# Designing a minibinder for a Bacteroidota N-acetyltransferase

The target is an N-acetyltransferase from Bacteroidota, possibly a single domain of it.

Target sequence: MNSITYIPQDKDAFALEENGERIAEMIVDIKNGVLSVYHTGVLESAQGRGVGTSLIDAMVAHAREHQLKVFTFCPFVKRHFQRHAFEYADVWLKEE

Starting binder sequence: DDDDDDEDFYYMSKEDFLYFTYRYIYIELRREYKDKGYSSKEIKKLAKKMFNKIISELKKKYPNMDFGKYEDISDYVYFMLDRFEELLAEQ

Modelled complex:
């Protein structure tokens, strides 16, 4: 069973689990209406399967639902937003 | 067939982590002090001071820092985030 869950316990993160194992995570922080994305990590065996993009989709859905803007410290998410700028224009808090 | 799989992840290199850490600290300090009369130069000076302190402490906690596994990098990111909040509260 595959699921992506926002886990706000000790550290804010979006995590993807497959068959009870965490295979990827996205470390975030939500403050003052801004969701800041710090790091996206994907287990080596899970790379090449679109897992990072799935985490982005879940994170963006959460931001839209809660009226948050997304600031992209994470280089992977930043590159993805740059490539798809029109798709994320409503949520992307750009540098400057 | 939208193949964004060229976005398959490299793990964050040490250089990438250092750059990310400085940028995080600088941007967060700008946000914290933007309406309090601090110049950009003053904020950059504080950012460099906090960056150097956090990196020094991180190296002490993880003397064999390894950027080959995402879990280890996640630990470094969490450490930095927590220490920044503590140092910011001390300002």
């Amino acid at each position: 069973m595959n699921s992506i869950t926002y886990i706000p316990q000790d550290k804010d993160a979006f995590a993807l689990e497959e068959n009870g194992e965490r295979i990827a995570e996205m470390i975030v922080d939500i403050k003052n209406g801004v969701l800041s994305v710090y790091h996206t990590g994907v287990l080596e065996s899970a790379q090449g399967r679109g897992v990072g993009t799935s985490l982005i989709d879940a994170m963006v859905a959460h931001a839209r639902e809660h009226q948050l803007k997304v600031f992209t410290f994470c280089p992977f998410v930043k590159r993805h937003f740059q490539r798809h700028a029109f798709e994320y224009a409503d949520v992307w808090l750009k540098e400057e | 067939d939208d193949d964004d799989d060229d976005e398959d992840f490299y793990y964050m290199s040490k250089e990438d982590f250092l750059y990310f850490t400085y940028r995080y600290i600088y941007i967060e300090l700008r946000r914290e002090y933007k309406d309090k009369g601090y110049s950009s130069k003053e904020i950059k000076k504080l950012a460099k001071k906090m960056f150097n302190k956090i990196i020094s402490e991180l190296k002490k906690k993880y003397p064999n820092m390894d950027f080959g596994k995402y879990e280890d990098i996640s630990d470094y990111v969490y450490f930095m985030l927590d220490r920044f909040e503590e140092l910011l509260a001390e300002q």

All structures and outcomes here come from prediction, and none has been measured.

## Ser74Glu/Leu81Lys

What happens when two positions in the binder's third helix become charged?

The modelled interface deteriorates. In the starting design, Ser74 hydrogen-bonds to the target's Glu25 and Leu81 rests against its Tyr38. The mutant cannot be placed reliably, so its contacts are unknown. A carboxylate facing Glu25 may be repelled, and lysine may suit an aromatic neighbour less well than leucine, but either mutation could be responsible.

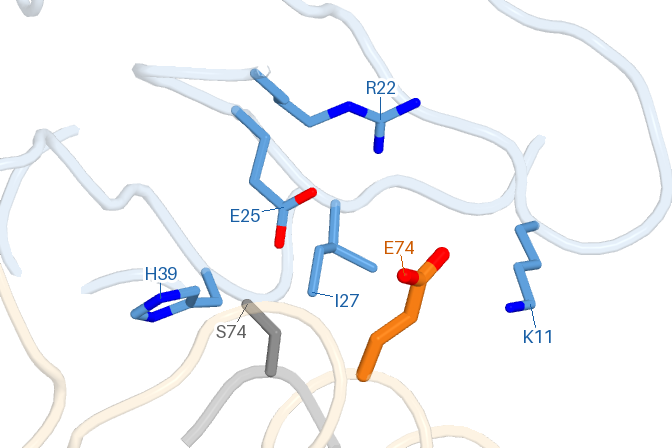
Ser74Glu near the target's Glu25, Ile27 and His39, with the old side chain in gray, the new one in orange and target residues in blue. The close-ups each come from a single predicted structure, whose polar contacts are dashed; some don't hold up in repeat predictions, and the text doesn't count them.

## Asp5Asn/Val77Ser

How does the binder respond to an amide in its N-terminal loop and a hydroxyl in helix 3?

The modelled interface holds steady. Asp5 only grazes the target's Gly48, and Asn5 finds no lasting partner. Val77 lies against the target's Ile27, whereas Ser77 meets Tyr38. Binder Phe17 and Thr21 also reach Tyr38, while Phe20 trades the target's Phe73 for Pro75. Gains and losses seem to cancel, and the starting design remains the parent sequence.

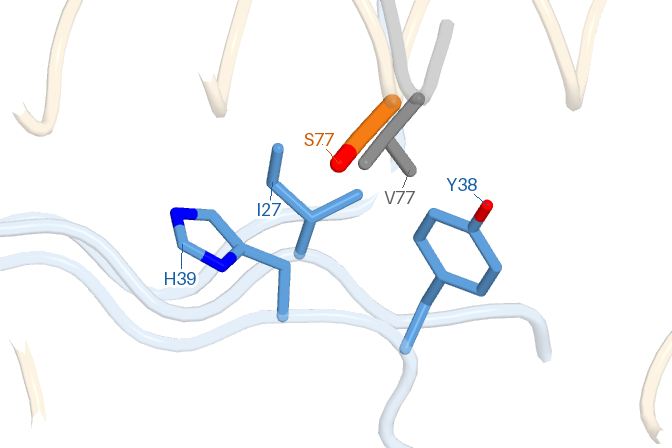
Val77Ser beside the target's Ile27, Tyr38 and His39.

## Arg23Tyr/Tyr78Ser

What follows from adding a ring to helix 1 while removing one from helix 3?

The modelled interface deteriorates, and neither mutation is kept. Tyr23 replaces arginine's salt bridge to the target's Glu95 with a hydrogen bond and adds contact with Phe73. Ser78 scarcely reaches the target's Lys11 and Ile27, which Tyr78 covers. Binder Val77 also leaves Ile27, and Glu7 loses the target's Phe76 and Arg83. Uncovering Ile27 is a plausible cost, though Val77's departure from it is tolerated in the previous mutant.

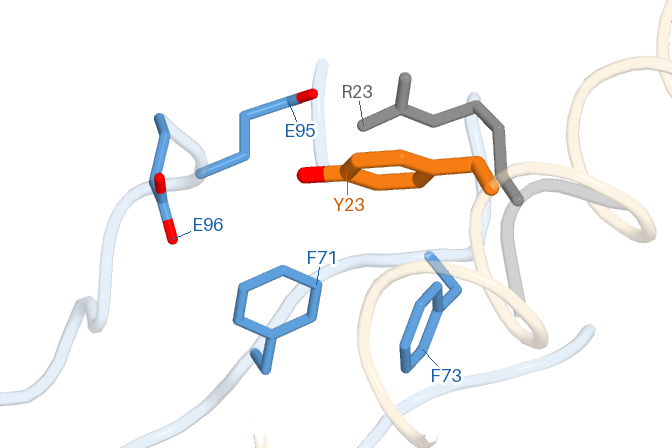
Arg23Tyr with the target's Phe71, Phe73, Glu95 and Glu96.

## Phe20Met

Does it matter whether this hydrophobic side chain in helix 1 is a ring or a flexible chain?

The modelled interface improves greatly, and this mutant becomes the parent sequence. Both side chains sit against the target's Tyr38 and Phe73, so the change may lie in how they fit: methionine can bend between aromatic neighbours in ways a rigid ring cannot. The binder's loop also rearranges. Phe9 gains contact with the target's Thr40 and Gly41, and Tyr11 hydrogen-bonds to Gln47, although Glu7 leaves Phe76.

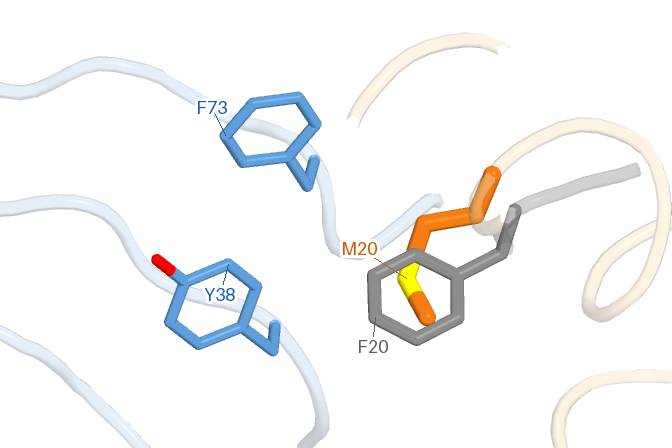
Phe20Met next to the target's Tyr38 and Phe73.

## Asp6Ile/Tyr70Phe

What is the effect of making a loop residue and a helix 3 residue less polar?

The modelled interface is essentially unchanged, so the parent sequence stays. Ile6 still touches the target's Gly50 but loses aspartate's hydrogen bond to that backbone. Phe70 keeps tyrosine's contacts with the target's Ile23, Glu25, Gly41, Val42 and Leu43, without the backbone hydrogen bond to His39. Some loop contacts with the target's Gln47 and Pro75 also fade. The ring at position 70 appears to matter more than its hydroxyl.

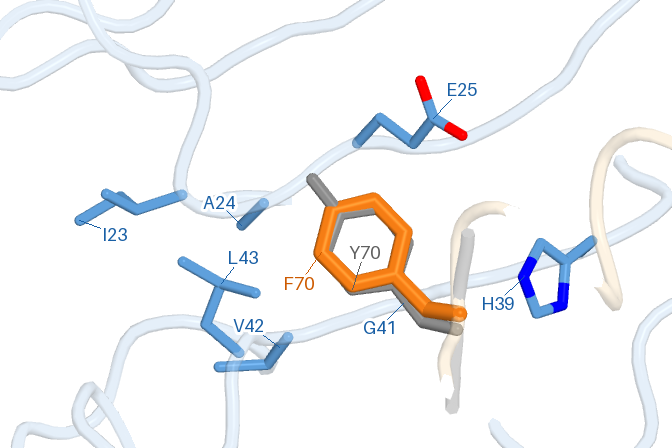
Tyr70Phe among the target's Ile23, Glu25, His39, Gly41, Val42 and Leu43.

## Asp5Glu/Met20Phe

What if a loop acid is lengthened and phenylalanine returns to position 20?

The modelled interface deteriorates sharply, and the mutant is dropped. Position 5 only brushes the target, near Thr53, with either acid. Phe20 meets the target's Tyr38 and Phe73 just as Met20 does, but binder Tyr11 loses its bond to Gln47, and Met12 and Asp16 leave Pro75. Because Phe20Met helps so much by itself, its reversal is the likelier cause.

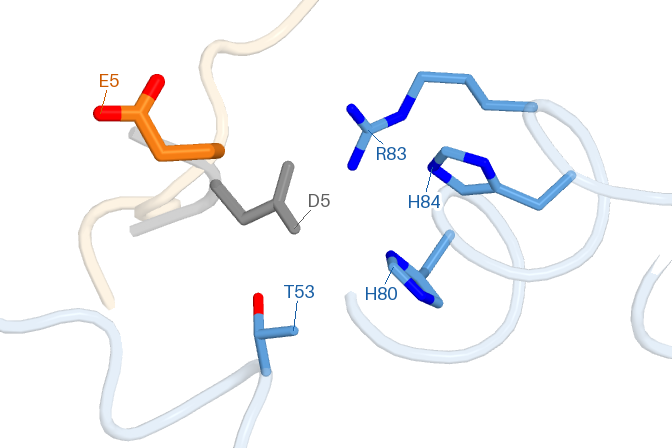
Asp5Glu near the target's Thr53, His80, Arg83 and His84.

## Leu81Met

How does methionine fare in place of a leucine in helix 3?

Here the modelled interface deteriorates, and leucine stays. Both residues lie against the target's Tyr38. Binder Arg23 loses its salt bridge to the target's Glu95, but the local contacts offer no clear explanation. Leucine's compact, branched shape may simply fit this spot better.

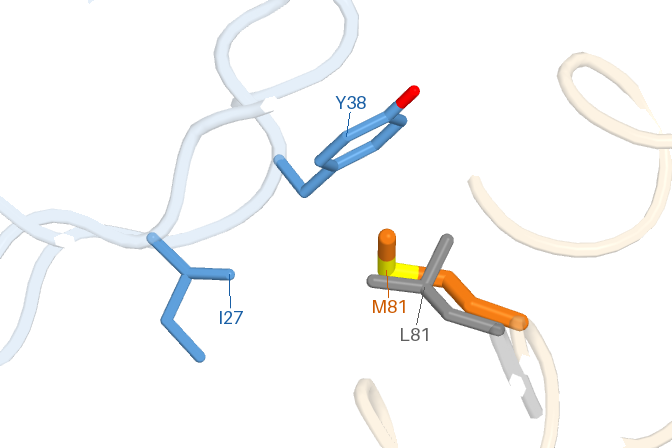
Leu81Met beside the target's Ile27 and Tyr38.

## Asp6Glu/Leu81Phe

What comes of a longer acid in the loop together with a ring at position 81?

The modelled interface deteriorates markedly, and both mutations are discarded. Glu6 gives up aspartate's hold on the target's Gly50. Phe81 keeps Tyr38 and extends to the target's Lys11 and Ile27, while binder Val77 loses His39. Binder Tyr10 gains hydrogen bonds to the target's backbone at Pro75 and Phe76. Extra contacts need not mean a better fit: the ring may crowd its neighbours, although the loop mutation could contribute.

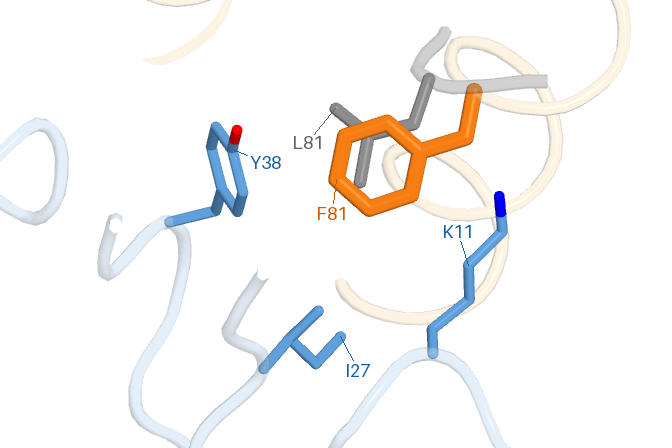
Leu81Phe with the target's Lys11, Ile27 and Tyr38.

## Phe9Asn

What happens when a loop aromatic becomes small and polar?

The modelled interface stays about level, and the parent sequence is retained. Phe9 nestles among the target's Thr40, Gly41, Val42, Gln47 and Phe76. Asn9 leaves them and uses its backbone to hydrogen-bond to Arg79. Meanwhile binder Tyr10 moves onto the target's Val42 and Gly52, perhaps compensating for the missing ring. The bridge from binder Arg23 to Glu95 breaks again, suggesting that its loss alone does not explain Leu81Met.

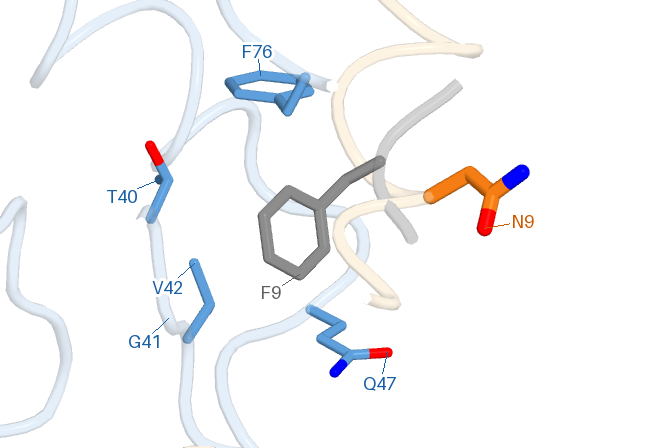
Phe9Asn near the target's Thr40, Gly41, Val42, Gln47 and Phe76.

## Phe9Tyr/Tyr78Arg

How do a hydroxyl on that loop ring and a positive charge in helix 3 work together?

The modelled interface improves, and both mutations enter the parent sequence. Tyr9 keeps phenylalanine's contacts and adds a hydrogen bond to the backbone of the target's Thr40. Arg78 is long enough to lie along the target's Lys11 and Ile27, as tyrosine does, and forms a salt bridge with Glu25 despite the positive Arg22 nearby. Each adds a polar interaction while preserving packing, so either or both could account for the gain.

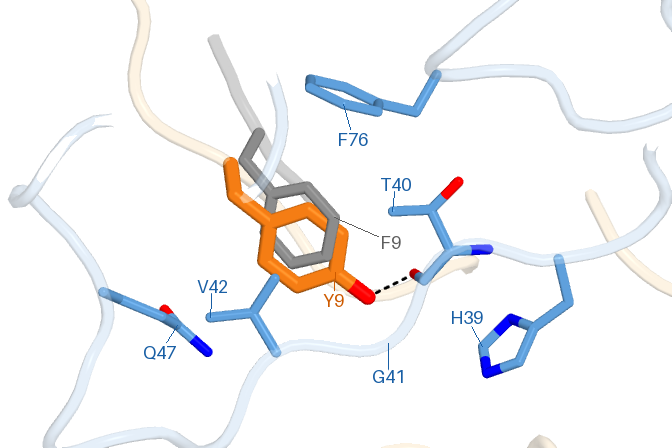
Phe9Tyr among the target's Thr40, Gly41, Val42, Gln47 and Phe76.

## Asp4Val

What does a hydrophobic residue do near the binder's N-terminus?

It leaves the modelled interface much as it is and is not carried forward. Asp4 has no persistent partner in the parent sequence, and Val4 merely skims the target's Arg83. This position probably lies too far out for its chemistry to count for much.

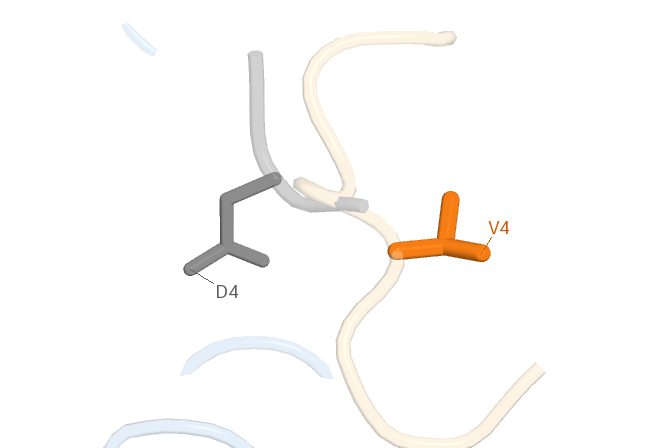
Asp4Val, with the old binder laid onto the new pose and no target residue close enough to draw.

## Asp16Phe/Ser74Val

What results from turning a polar residue hydrophobic in both helix 1 and helix 3?

The modelled interface deteriorates severely, so the parent sequence stands. Position 16 touches the target's Pro75 either way. Val74 contacts the target's Glu25 and Ile27 but cannot reproduce serine's hydrogen bonds to Glu25 and His39. The whole binder shifts: Thr21 and Tyr24 bond to the target's Tyr38 and Asp29 respectively, while Tyr9 leaves Thr40 and Gly41. Serine may help fix the binder's position, though the bulk of Phe16 could also displace it.

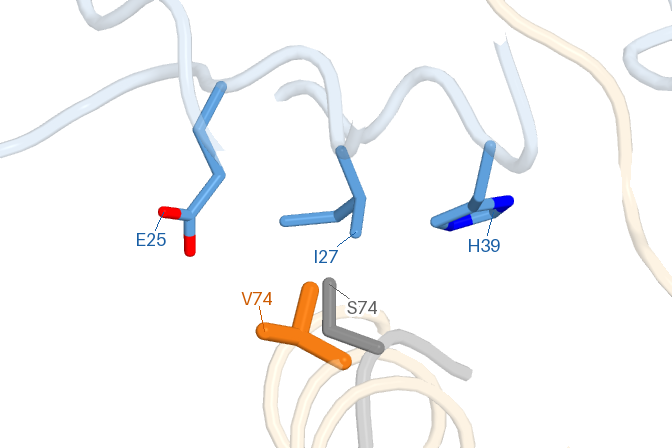
Ser74Val facing the target's Glu25, Ile27 and His39.

## Asp8Glu/Leu81Gln

How does a longer loop acid combine with an amide at position 81?

Together they make the modelled interface deteriorate steeply, and neither is adopted. Position 8 stays marginal, brushing the target's Phe76 instead of Gly48. Gln81 still meets the target's Tyr38, so the contacts reveal little. A polar amide may be a poor substitute for leucine's nonpolar branch, which would agree with the other mutants at this position.

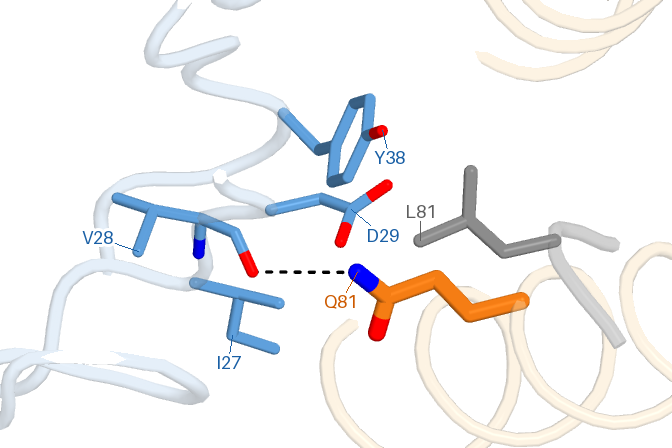
Leu81Gln near the target's Ile27, Val28, Asp29 and Tyr38.

## Tyr10Asn/Arg23Gln

What if a loop tyrosine and the arginine at position 23 both become amides?

The modelled interface hardly changes, and the parent sequence stays. Asn10 loses tyrosine's contact with the target's Arg79. Arg23 now touches the target's Phe71 and bonds to the Thr72 backbone, but sits close to the like-charged Lys78; Gln23 only grazes Phe73. Relief of that repulsion may offset the losses, as may new contacts from binder Asp5 and Asp6 to the target's His80, His84 and Gly50.

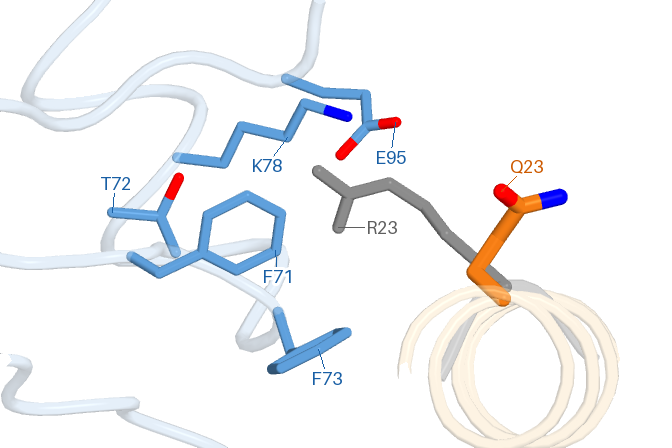
Arg23Gln with the target's Phe71, Thr72, Phe73 and Lys78.

## Tyr11Pro/Arg23Glu

What follows when the loop acquires a proline and position 23 reverses its charge?

The modelled interface improves, making this mutant the parent sequence. Glu23 lies against the target's Phe73 and forms a salt bridge with Lys78, turning a likely repulsion into an attraction. Pro11 abandons tyrosine's hydrogen bonds to the target's Glu44 backbone and Gln47, yet binder Tyr9 gains a bond to the Val42 backbone and Tyr10 reaches Phe76. Proline may stiffen the loop usefully, but the two contributions cannot be separated.

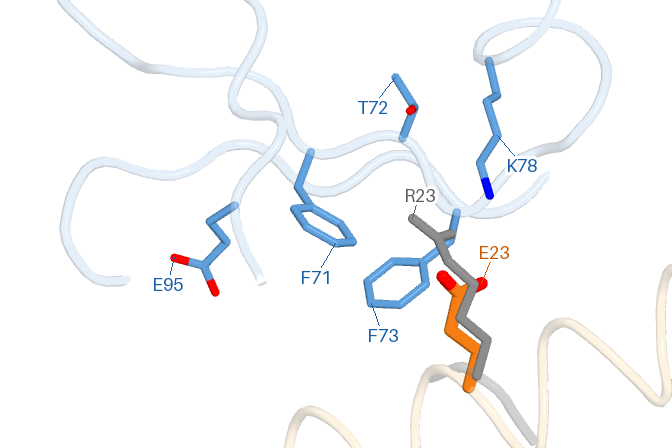
Arg23Glu with the target's Phe71, Thr72, Phe73 and Lys78.

## Tyr9Gln/Arg31Gly

How does the binder respond to glutamine in the loop and glycine in helix 1?

The modelled interface deteriorates greatly, and the mutant is set aside. Gln9 keeps the target's Thr40, Val42 and Phe76, but loses Gly41, Gln47 and the hydrogen bond to Val42. Arg31 makes only a glancing contact with the target's Phe71, which glycine lacks. Since Phe9Asn is tolerated in an earlier parent sequence, the missing ring may not be the whole explanation. Glycine could also destabilize the helix.

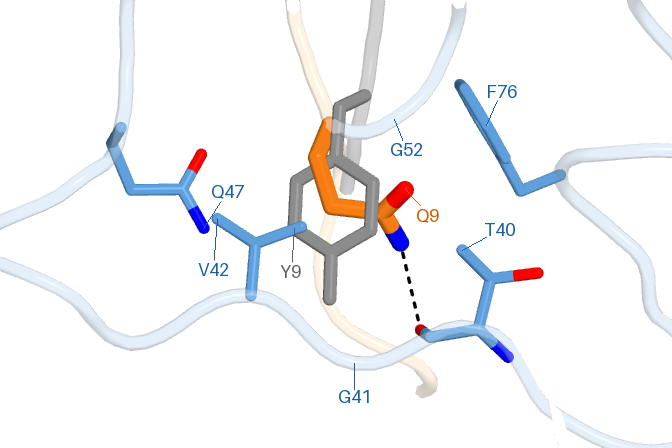
Tyr9Gln among the target's Thr40, Gly41, Val42, Gln47 and Phe76.

## Arg30Lys/Leu81Pro

What is the effect of exchanging basic residues in helix 1 and placing proline in helix 3?

The modelled interface deteriorates by a wide margin, and neither mutation is kept. Lys30 hardly reaches the target's Glu96, with which arginine forms a salt bridge. Pro81 loses the target's Tyr38, as does binder Met20, while Met12 and Tyr70 leave the target's His39 and Ile23 respectively. Proline lacks the backbone NH that a helix needs, so distortion could explain these scattered losses.

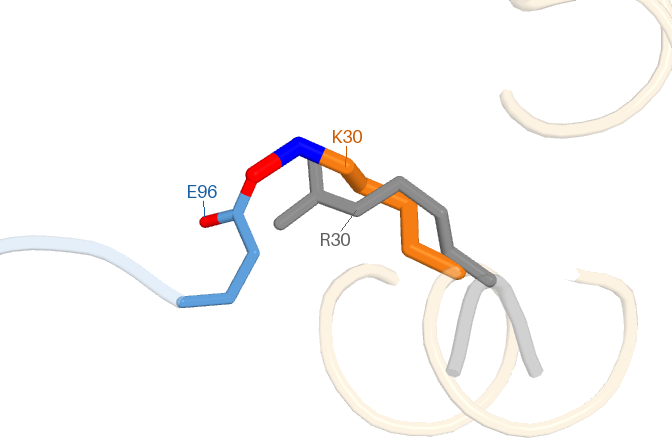
Arg30Lys opposite the target's Glu96.

## Glu23Phe/Ile27Trp

What do two large aromatics do on neighbouring turns of helix 1?

The modelled interface remains about the same, so the parent sequence is kept. Both rings contact the target's Phe71, Phe73 and Glu95. Ile27 already covers those phenylalanines, however, and Phe23 sacrifices the salt bridge to the target's Lys78. The added packing may just balance the lost charge pair.

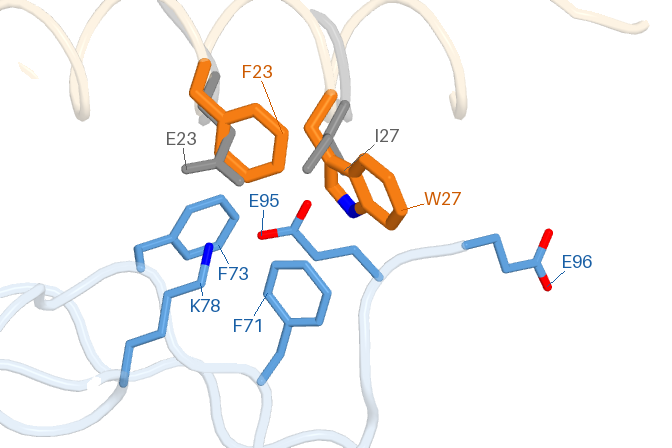
Ile27Trp and Glu23Phe near the target's Phe71, Phe73, Lys78 and Glu95.

## The resulting design

The best design carries Phe9Tyr/Tyr11Pro/Phe20Met/Arg23Glu/Tyr78Arg. Its modelled interface improves greatly on the starting one and is predicted with confidence.

Final binder sequence: DDDDDDEDYYPMSKEDFLYMTYEYIYIELRREYKDKGYSSKEIKKLAKKMFNKIISELKKKYPNMDFGKYEDISDYVRFMLDRFEELLAEQ

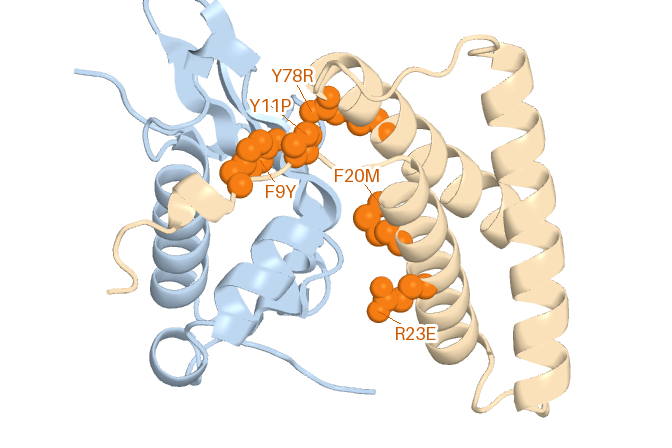
The final complex, with the target in pale blue, the binder in pale orange and side chains that differ from the start as orange spheres.

## What this target wants from a binder

The predictions favor well-fitted hydrophobic side chains against the target's Tyr38, Phe71 and Phe73, supplied by binder Met20, Tyr24, Ile27 and Leu81. Flexible methionine at position 20 is the clearest preference. Leucine suits position 81: every mutant replacing it fares worse, although only methionine is tested alone. Rings at binder positions 9 and 70 cover the target's surface around Gly41 and Val42, with tyrosine at 9 also bonding to the backbone.

Around this core, the models favor complementary polar groups: a small hydroxyl at binder position 74 for the target's Glu25 and His39, a long basic side chain at 78 for Glu25, and an acid at 23 for the target's Lys78. That evidence comes from paired mutations, so it is less certain. Binder Glu28, Arg30 and Asp82 also bridge to the target's Lys31, Glu96 and Lys11 respectively.

The predictions argue against phenylalanine at 20 and replacing Leu81, and more tentatively against losing the hydroxyl at 74, shortening residue 78, or putting glycine or proline in the contacting helices. Mutating the acidic N-terminal tip or enlarging the side chains at 23 and 27 brings no predicted gain.